Student: The target is a bacterial CYTH domain-containing protein: MAFNDDTMVEIERRFLISGRPLSLSDHPYVEISQGYLAVESNGGHVRLRRAADELTLTAKRGSGLVRAEYEVRLGLAEFRALWPATEGRRVEKSRYRIGWQGTTIELDIYRGSLTGLLTAEVEFDSVAAADAFVPPAWFGSEITVEPAYRNHSLAACGTVPKR

The starting minibinder is: DDDDEEDLKEANKLIDKLVEEDDEALYEELKKILKKVLSKLGGKDYESVARVSAVYMMYLGGIPDKEERKKRGEEFKEALKRLLR

Predicted structure:
Amino acid sequence: MAFNDDTMVEIERRFLISGRPLSLSDHPYVEISQGYLAVESNGGHVRLRRAADELTLTAKRGSGLVRAEYEVRLGLAEFRALWPATEGRRVEKSRYRIGWQGTTIELDIYRGSLTGLLTAEVEFDSVAAADAFVPPAWFGSEITVEPAYRNHSLAACGTVPKR
Amino acid sequence: DDDDEEDLKEANKLIDKLVEEDDEALYEELKKILKKVLSKLGGKDYESVARVSAVYMMYLGGIPDKEERKKRGEEFKEALKRLLR
């Protein structure tokens, strides 16, 4: 029974990594393959993701109340059956988790047609904590609200947005 | 299947309405449509199963009550398993 299946709201800031990254040879990472089954004009989307041995199907809805995220874990048979439907709308990346001043930075190194893109994500327990966060000097431009850098947009476009 | 395409279009319209308002009657109508479509797609056309699954996941993500969302998510996962066997 996989009941780590429900996330209501995320408070998250995202950044490009434009400087030289820290040495990552000693940091654990997770390979992530994800693809999109639906992307709606209203901002909603549905994605499949493999992260190590975790297989999930996630829906996000954007509307006037709150952006909701709903996620269920899948078995391998279900994932394999649905995965072909994501052809042409996929992202491949390696995710590192780096401790920084009491927070965890998720550093993504993209592969394939998105090679050259590196991003950092930081999640917060509150808006106040997000507002107070001072990025490390090696973070680049903040992309939290830039639509072209959303993963579903990257998947559909298949190229790194130009700055 | 033309009936399935029309049912999916109606489901998407109901989802749009539910984004604006938590209305139990709209939720029940949407559930009936998706249950109908899901029951007809069993196992033969994985592209159609993927399309139905995407619409149903959008419905689930719109359910405001966390415990109801989890319950209906489990029903969906079991239905998906039956369809893919």

All structures here, and all gains, losses and unchanged results, are computed rather than measured.

The first round changes binder Met58 to Arg and Arg69 to Lys. Met58 rests on target Gly44 and Val46, with a backbone hydrogen bond to Arg61, while Arg69 forms a salt bridge with target Asp6 and lies against Tyr70. What happens?

Tutor: This variant is expected to be a much weaker binder, with no reliable bound structure. Putting a charge where methionine packs, near the target's positive Arg61, is probably unfavorable, though either mutation could be responsible. The starting design remains the parent sequence.

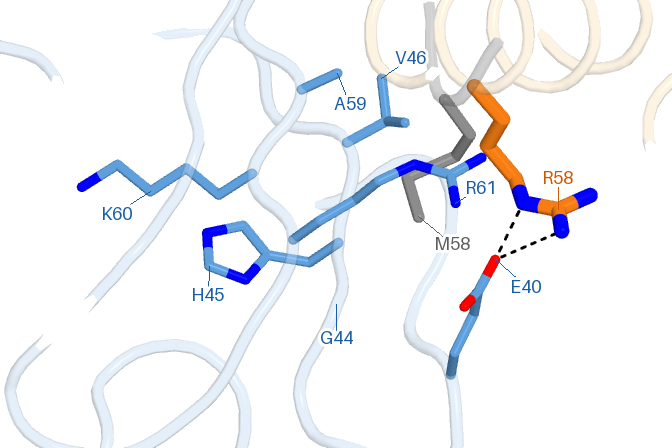
Binder Met58 to Arg near target Val46 and Arg61, with the old side chain gray, the new one orange and target residues blue. Here and below, any dashes link polar atoms that lie close in one sampled model; only those that persist from model to model count as bonds in the text.

Student: What about binder Gly61 to Asn, Gly73 to Ala and Leu84 to Ile? Both glycines graze target Tyr70, Gly61 also brushes target Arg61, and Leu84 meets target Glu78 and Ala81.

Tutor: Predicted binding falls sharply, and the binder's placement becomes uncertain. The glycine sites may lack room for side chains, or isoleucine may fit the target's helix poorly.

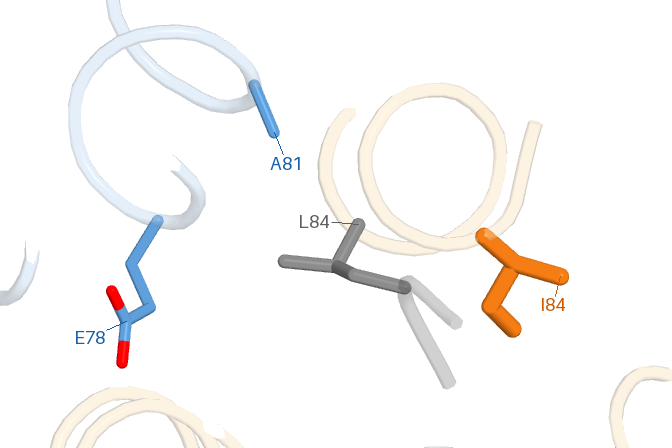
Binder Leu84 to Ile beside target Glu78 and Ala81.

Student: And binder Arg69 to Glu alone, at the helix 4 site touching target Asp6 and Tyr70?

Tutor: A far weaker binder is expected, with no dependable arrangement on the target. Glutamate likely turns attraction to Asp6 into repulsion and offers less side chain to lay against Tyr70.

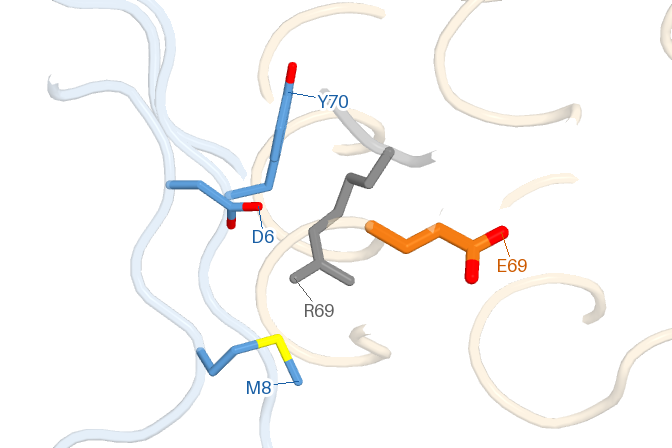
Binder Arg69 to Glu, overlaid on the earlier pose, with target Asp6 and Tyr70.

Student: Next come binder Ile15 to Trp and Tyr46 to Leu. Ile15, in helix 1, skims target Arg61, and Tyr46, in helix 3, covers target Ala81. How do they fare?

Tutor: The pair is expected to give a much weaker binder, and its contacts cannot be assigned. Tryptophan might crowd its surroundings, while leucine might not replace tyrosine's broad ring.

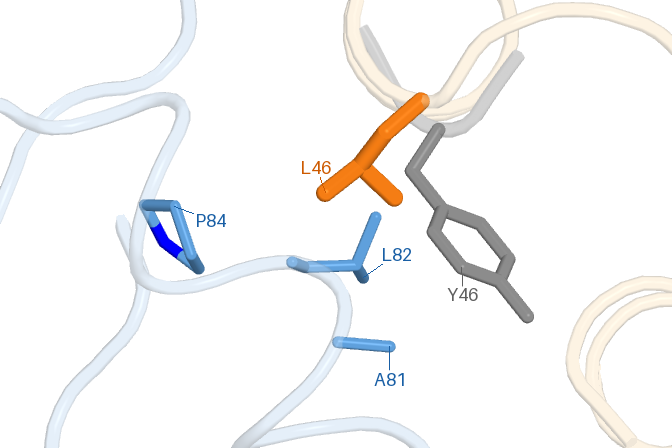
Binder Tyr46 to Leu near target Ala81, Leu82 and Pro84.

Student: How about binder Ala54 to Gly, Glu74 to Ala and Leu80 to Ser? Ala54 touches target Val46, Glu74 sits near the similarly charged target Asp5, and Leu80 contacts target Glu78.

Tutor: Binding is predicted to be far weaker, without a trustworthy complex. Any relief of charge repulsion seems outweighed, perhaps because glycine and serine give up nonpolar packing and support helices less well.

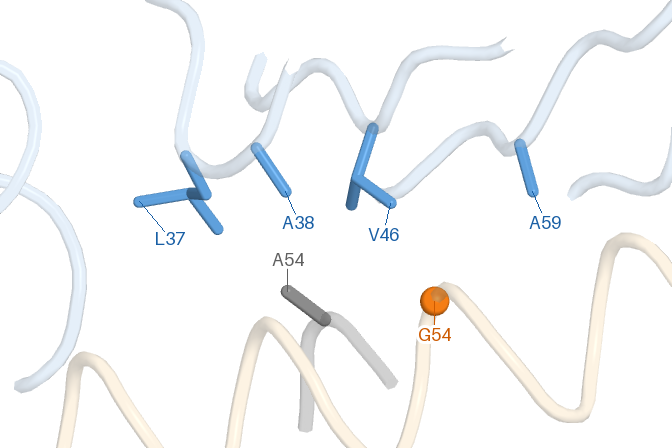
Binder Ala54 to Gly with target Leu37, Val46 and Ala59.

Student: What do binder Leu26 to Ala and Glu29 to Lys do? Both sit in helix 2, without lasting target contact.

Tutor: Together they are expected to make a stronger binder, which becomes the parent sequence. Neither new residue engages the target, so contacts do not explain the gain.

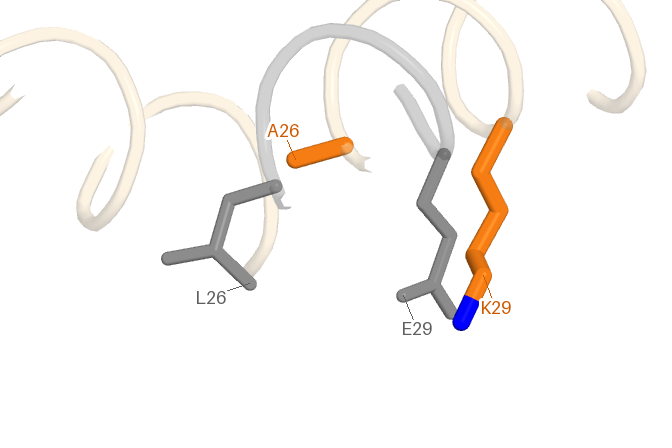
Binder Leu26 to Ala and Glu29 to Lys, with the old binder overlaid on the new pose.

Student: Suppose we change binder Val19 to Met and Arg69 to Thr? Val19 has no regular target partner, whereas Arg69 meets target Asp6 and Tyr70.

Tutor: That is expected to be a much weaker binder, with no clear docking position. Threonine is short and cannot form the salt bridge. Since variants with lysine and glutamate also fare badly, arginine's flat, charged tip may matter beyond charge alone.

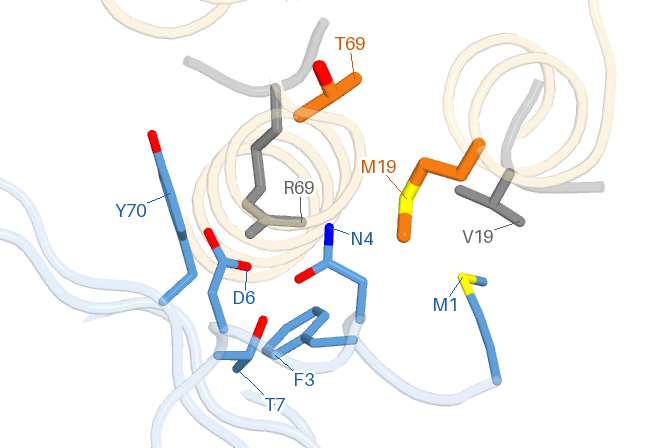
Binder Arg69 to Thr and Val19 to Met, overlaid on the earlier pose, with target Asp6, Thr7 and Tyr70.

Student: Binder Leu60, in helix 3, leans on target Tyr70. What follows from Leu60 to Tyr?

Tutor: Predicted affinity drops steeply, and no convincing complex emerges. The space beside Tyr70 may suit a compact nonpolar side chain better than a long, rigid ring with a hydroxyl.

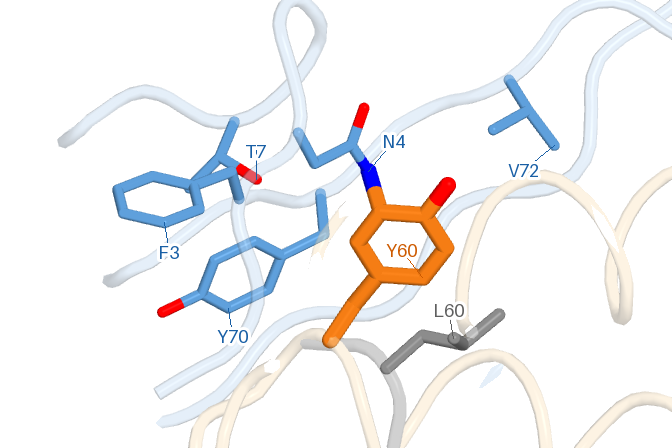
Binder Leu60 to Tyr near target Thr7, Tyr70 and Val72.

Student: What of binder Val19 to Ile, Glu47 to Trp and Lys77 to Arg? Val19 lacks a steady contact, Glu47 grazes target Ala85, and Lys77 lies on target Val72.

Tutor: A weaker binder is expected, so the parent sequence stays. Trp47 packs against Ala85, and Arg77 gains a hydrogen bond to target Arg73's backbone and a salt bridge with Glu78. However, the binder shifts: its Tyr46 moves from target Ala81 to Pro84, and its Arg69 loses the bridge to target Asp6. The new contacts may cost more than they return.

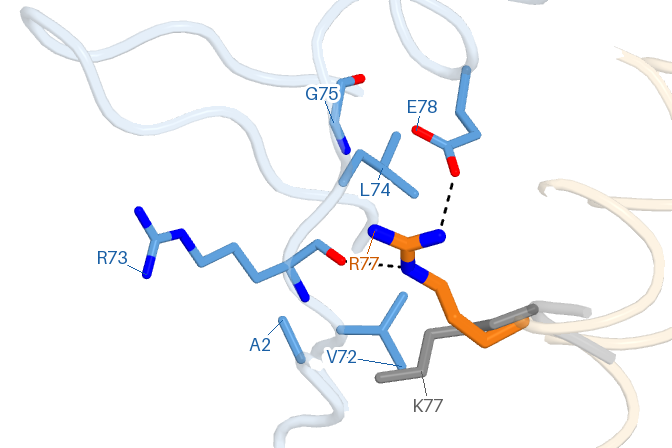
Binder Lys77 to Arg with target Val72, Arg73 and Glu78.

Student: And binder Glu47 to Arg, Phe76 to Val and Lys77 to Asp? The old residues respectively brush target Ala85, press on Leu57 and rest on Val72.

Tutor: This combination is expected to be a far weaker binder, and cannot be placed reliably. Shortening positions 76 and 77 plausibly removes packing against the target's strands, though Arg47 could contribute.

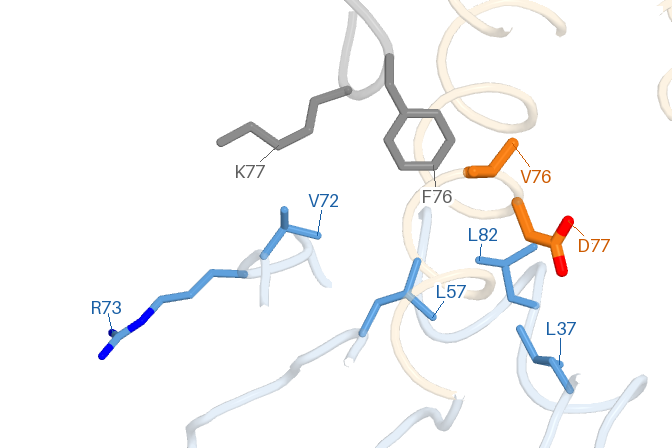
Binder Lys77 to Asp and Phe76 to Val, overlaid on the earlier pose, with target Leu57 and Val72.

Student: Binder Leu80, in helix 4, sits against target Glu78. How does Leu80 to Asn do?

Tutor: It yields a much weaker predicted binder with an unresolved interface. Although glutamate is charged, its stem is nonpolar, and leucine probably covers that stem better than polar asparagine can.

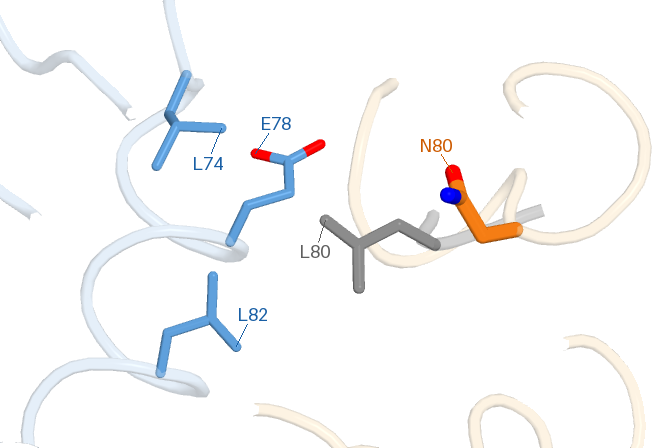
Binder Leu80 to Asn among target Leu74, Glu78 and Leu82.

Student: This round combines binder Val19 to Ile, Leu60 to Lys and Lys66 to Arg. Val19 has no consistent partner, Leu60 touches target Tyr70, and Lys66 touches target Asp6. What results?

Tutor: Much weaker binding is expected, with no settled placement. As with tyrosine, lysine may be a poor substitute for leucine's nonpolar fit at position 60, but this round does not isolate it.

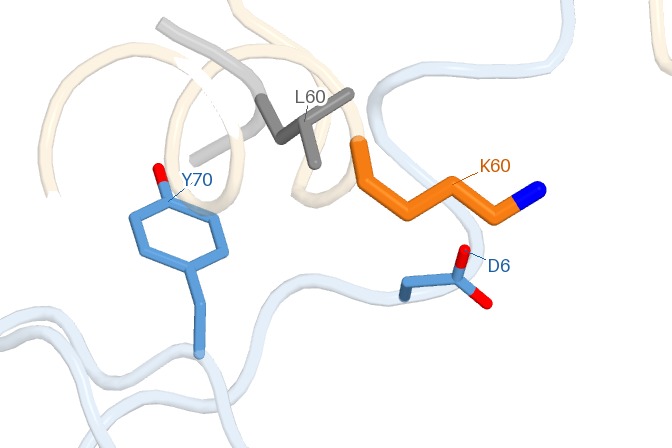
Binder Leu60 to Lys near target Asp6 and Tyr70.

Student: What about binder Ala54 to Val, Asp65 to Tyr and Gly73 to Gln? Ala54 meets target Val46, Asp65 occupies a loop without steady target contact, and Gly73 skims target Tyr70.

Tutor: The expectation is a far weaker binder, of uncertain orientation. Larger residues at 54 or 73 may hold the helices away from the target's strands.

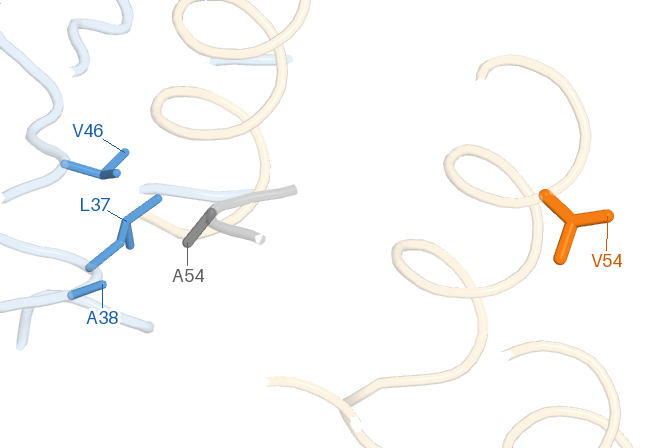
Binder Ala54 to Val, overlaid on the earlier pose, with target Leu37, Ala38 and Val46.

Student: And binder Val19 to Ile in helix 1, Glu24 to Pro in helix 2 and Gly42 to Asn in a loop? None of the old residues touches the target consistently.

Tutor: This is expected to be a stronger binder, and all three mutations enter the parent sequence. Only Ile19 reaches the target, lightly touching its Asn42, which explains little. Proline near a helix start might steady the fold, but no single mutation can take the credit.

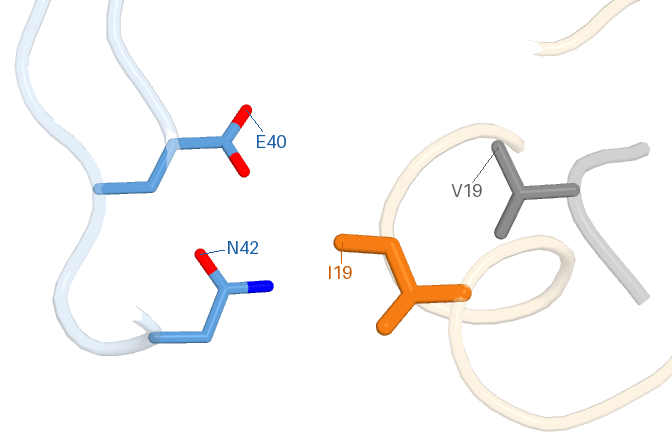
Binder Val19 to Ile near target Glu40 and Asn42, with the old binder overlaid on the new pose.

Student: How do binder Met58 to Leu, Glu74 to Asp and Leu80 to Ile compare? Met58 now contacts target Val46 and Arg61, keeping its backbone hydrogen bond. Glu74 has no stable partner, and Leu80 meets target Glu78.

Tutor: They are expected to produce a much weaker binder. Leu58 still touches Arg61 but loses Val46 and the hydrogen bond, Ile80 hardly reaches Glu78, and Asp74 remains unengaged. Binder Val49 also loses target Leu82. Shape seems to matter here as well as hydrophobicity.

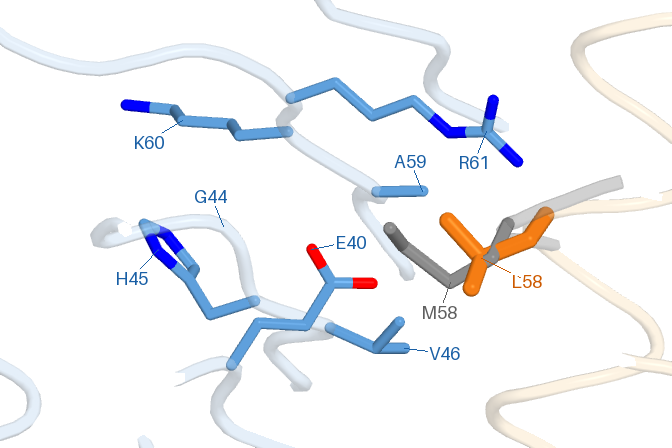
Binder Met58 to Leu with target Val46, Ala59 and Arg61.

Student: What happens with binder Ile19 to Val, Met57 to Phe and Met58 to Tyr? Ile19 brushes target Asn42, Met57 spans target Val46, Leu57, Thr58, Tyr70 and Val72, and Met58 meets target Val46 and Arg61.

Tutor: Predicted binding is much weaker. Phe57 trades target Val46 for Ala59 and Glu71, Tyr58 adds target Glu40 and Gly44, and Val19 loses contact. Binder Ala54 gains target Leu37, and binder Arg69 gains a backbone hydrogen bond to target Tyr70, but binder Val49 loses target Leu82. Despite the added contacts, rigid rings may fit less comfortably than flexible methionines.

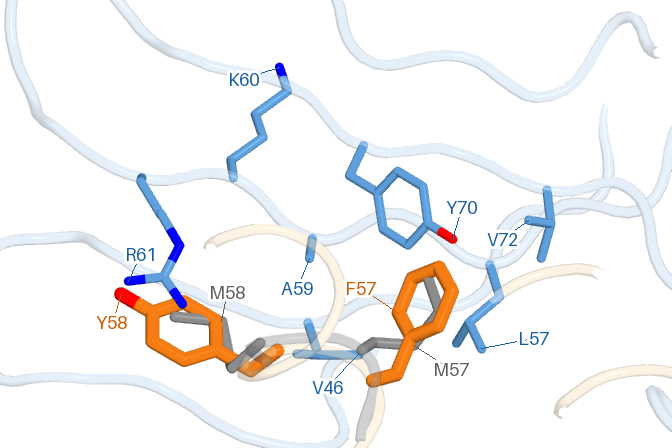
Binder Met57 to Phe and Met58 to Tyr with target Val46, Leu57, Arg61 and Tyr70.

Student: Binder Glu10, in helix 1, makes no persistent target contact. What does Glu10 to Leu do?

Tutor: A stronger binder is expected, and the mutation is kept. Leu10 has no steady target contact either, so the interface offers no explanation. Leucine might stabilize the binder itself.

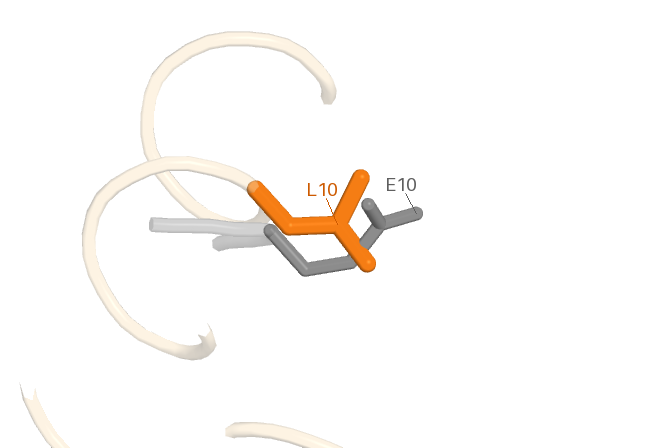
A close-up of binder Glu10 to Leu.

Student: Which design is best overall?

Tutor: The predictions favor this one: DDDDEEDLKLANKLIDKLIEEDDPAAYEKLKKILKKVLSKLNGKDYESVARVSAVYMMYLGGIPDKEERKKRGEEFKEALKRLLR

It carries Glu10 to Leu, Val19 to Ile, Glu24 to Pro, Leu26 to Ala, Glu29 to Lys and Gly42 to Asn. It is expected to be a much stronger binder than the start, with a confidently modelled interface in which its Ile19 now rests on target Arg61.

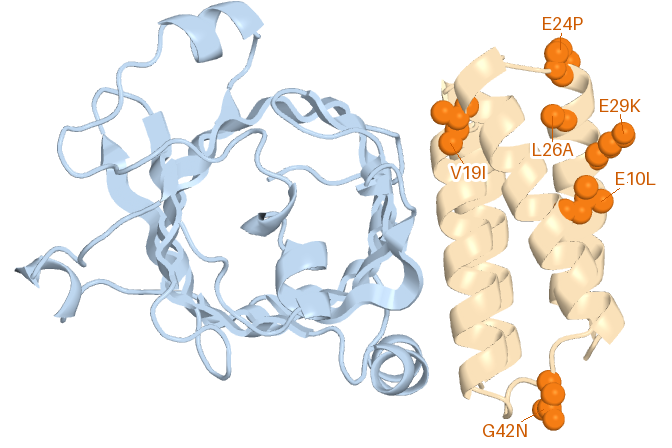
The whole final complex, with the target pale blue, the binder pale orange and side chains differing from the start as orange spheres.

Student: So what does this target want from a binder?

Tutor: The predictions favor a closely fitted, largely nonpolar face on binder helices 3 and 4. Against the target's strands, that means small Ala54 and flexible Met57 and Met58 around target Val46, Leu60 on target Tyr70, Phe76 on target Leu57, and Lys77's long stem on target Val72. Binder Tyr46, Leu80, Lys81 and Leu84 cover the target helix at Glu78 and Ala81. Positive Lys66 and Arg69 meet the target loop at Asp6 and Thr7, with Arg69 hydrogen-bonding to Thr7 in the best design.

Single mutations argue most directly against a negative charge at binder position 69, a bulky ring at 60 and a small polar residue at 80. Combined mutations also caution against resizing Ala54, enlarging Gly61 or Gly73, or replacing the methionines. Every predicted gain comes from preserving this face and changing positions at its edge or away from it.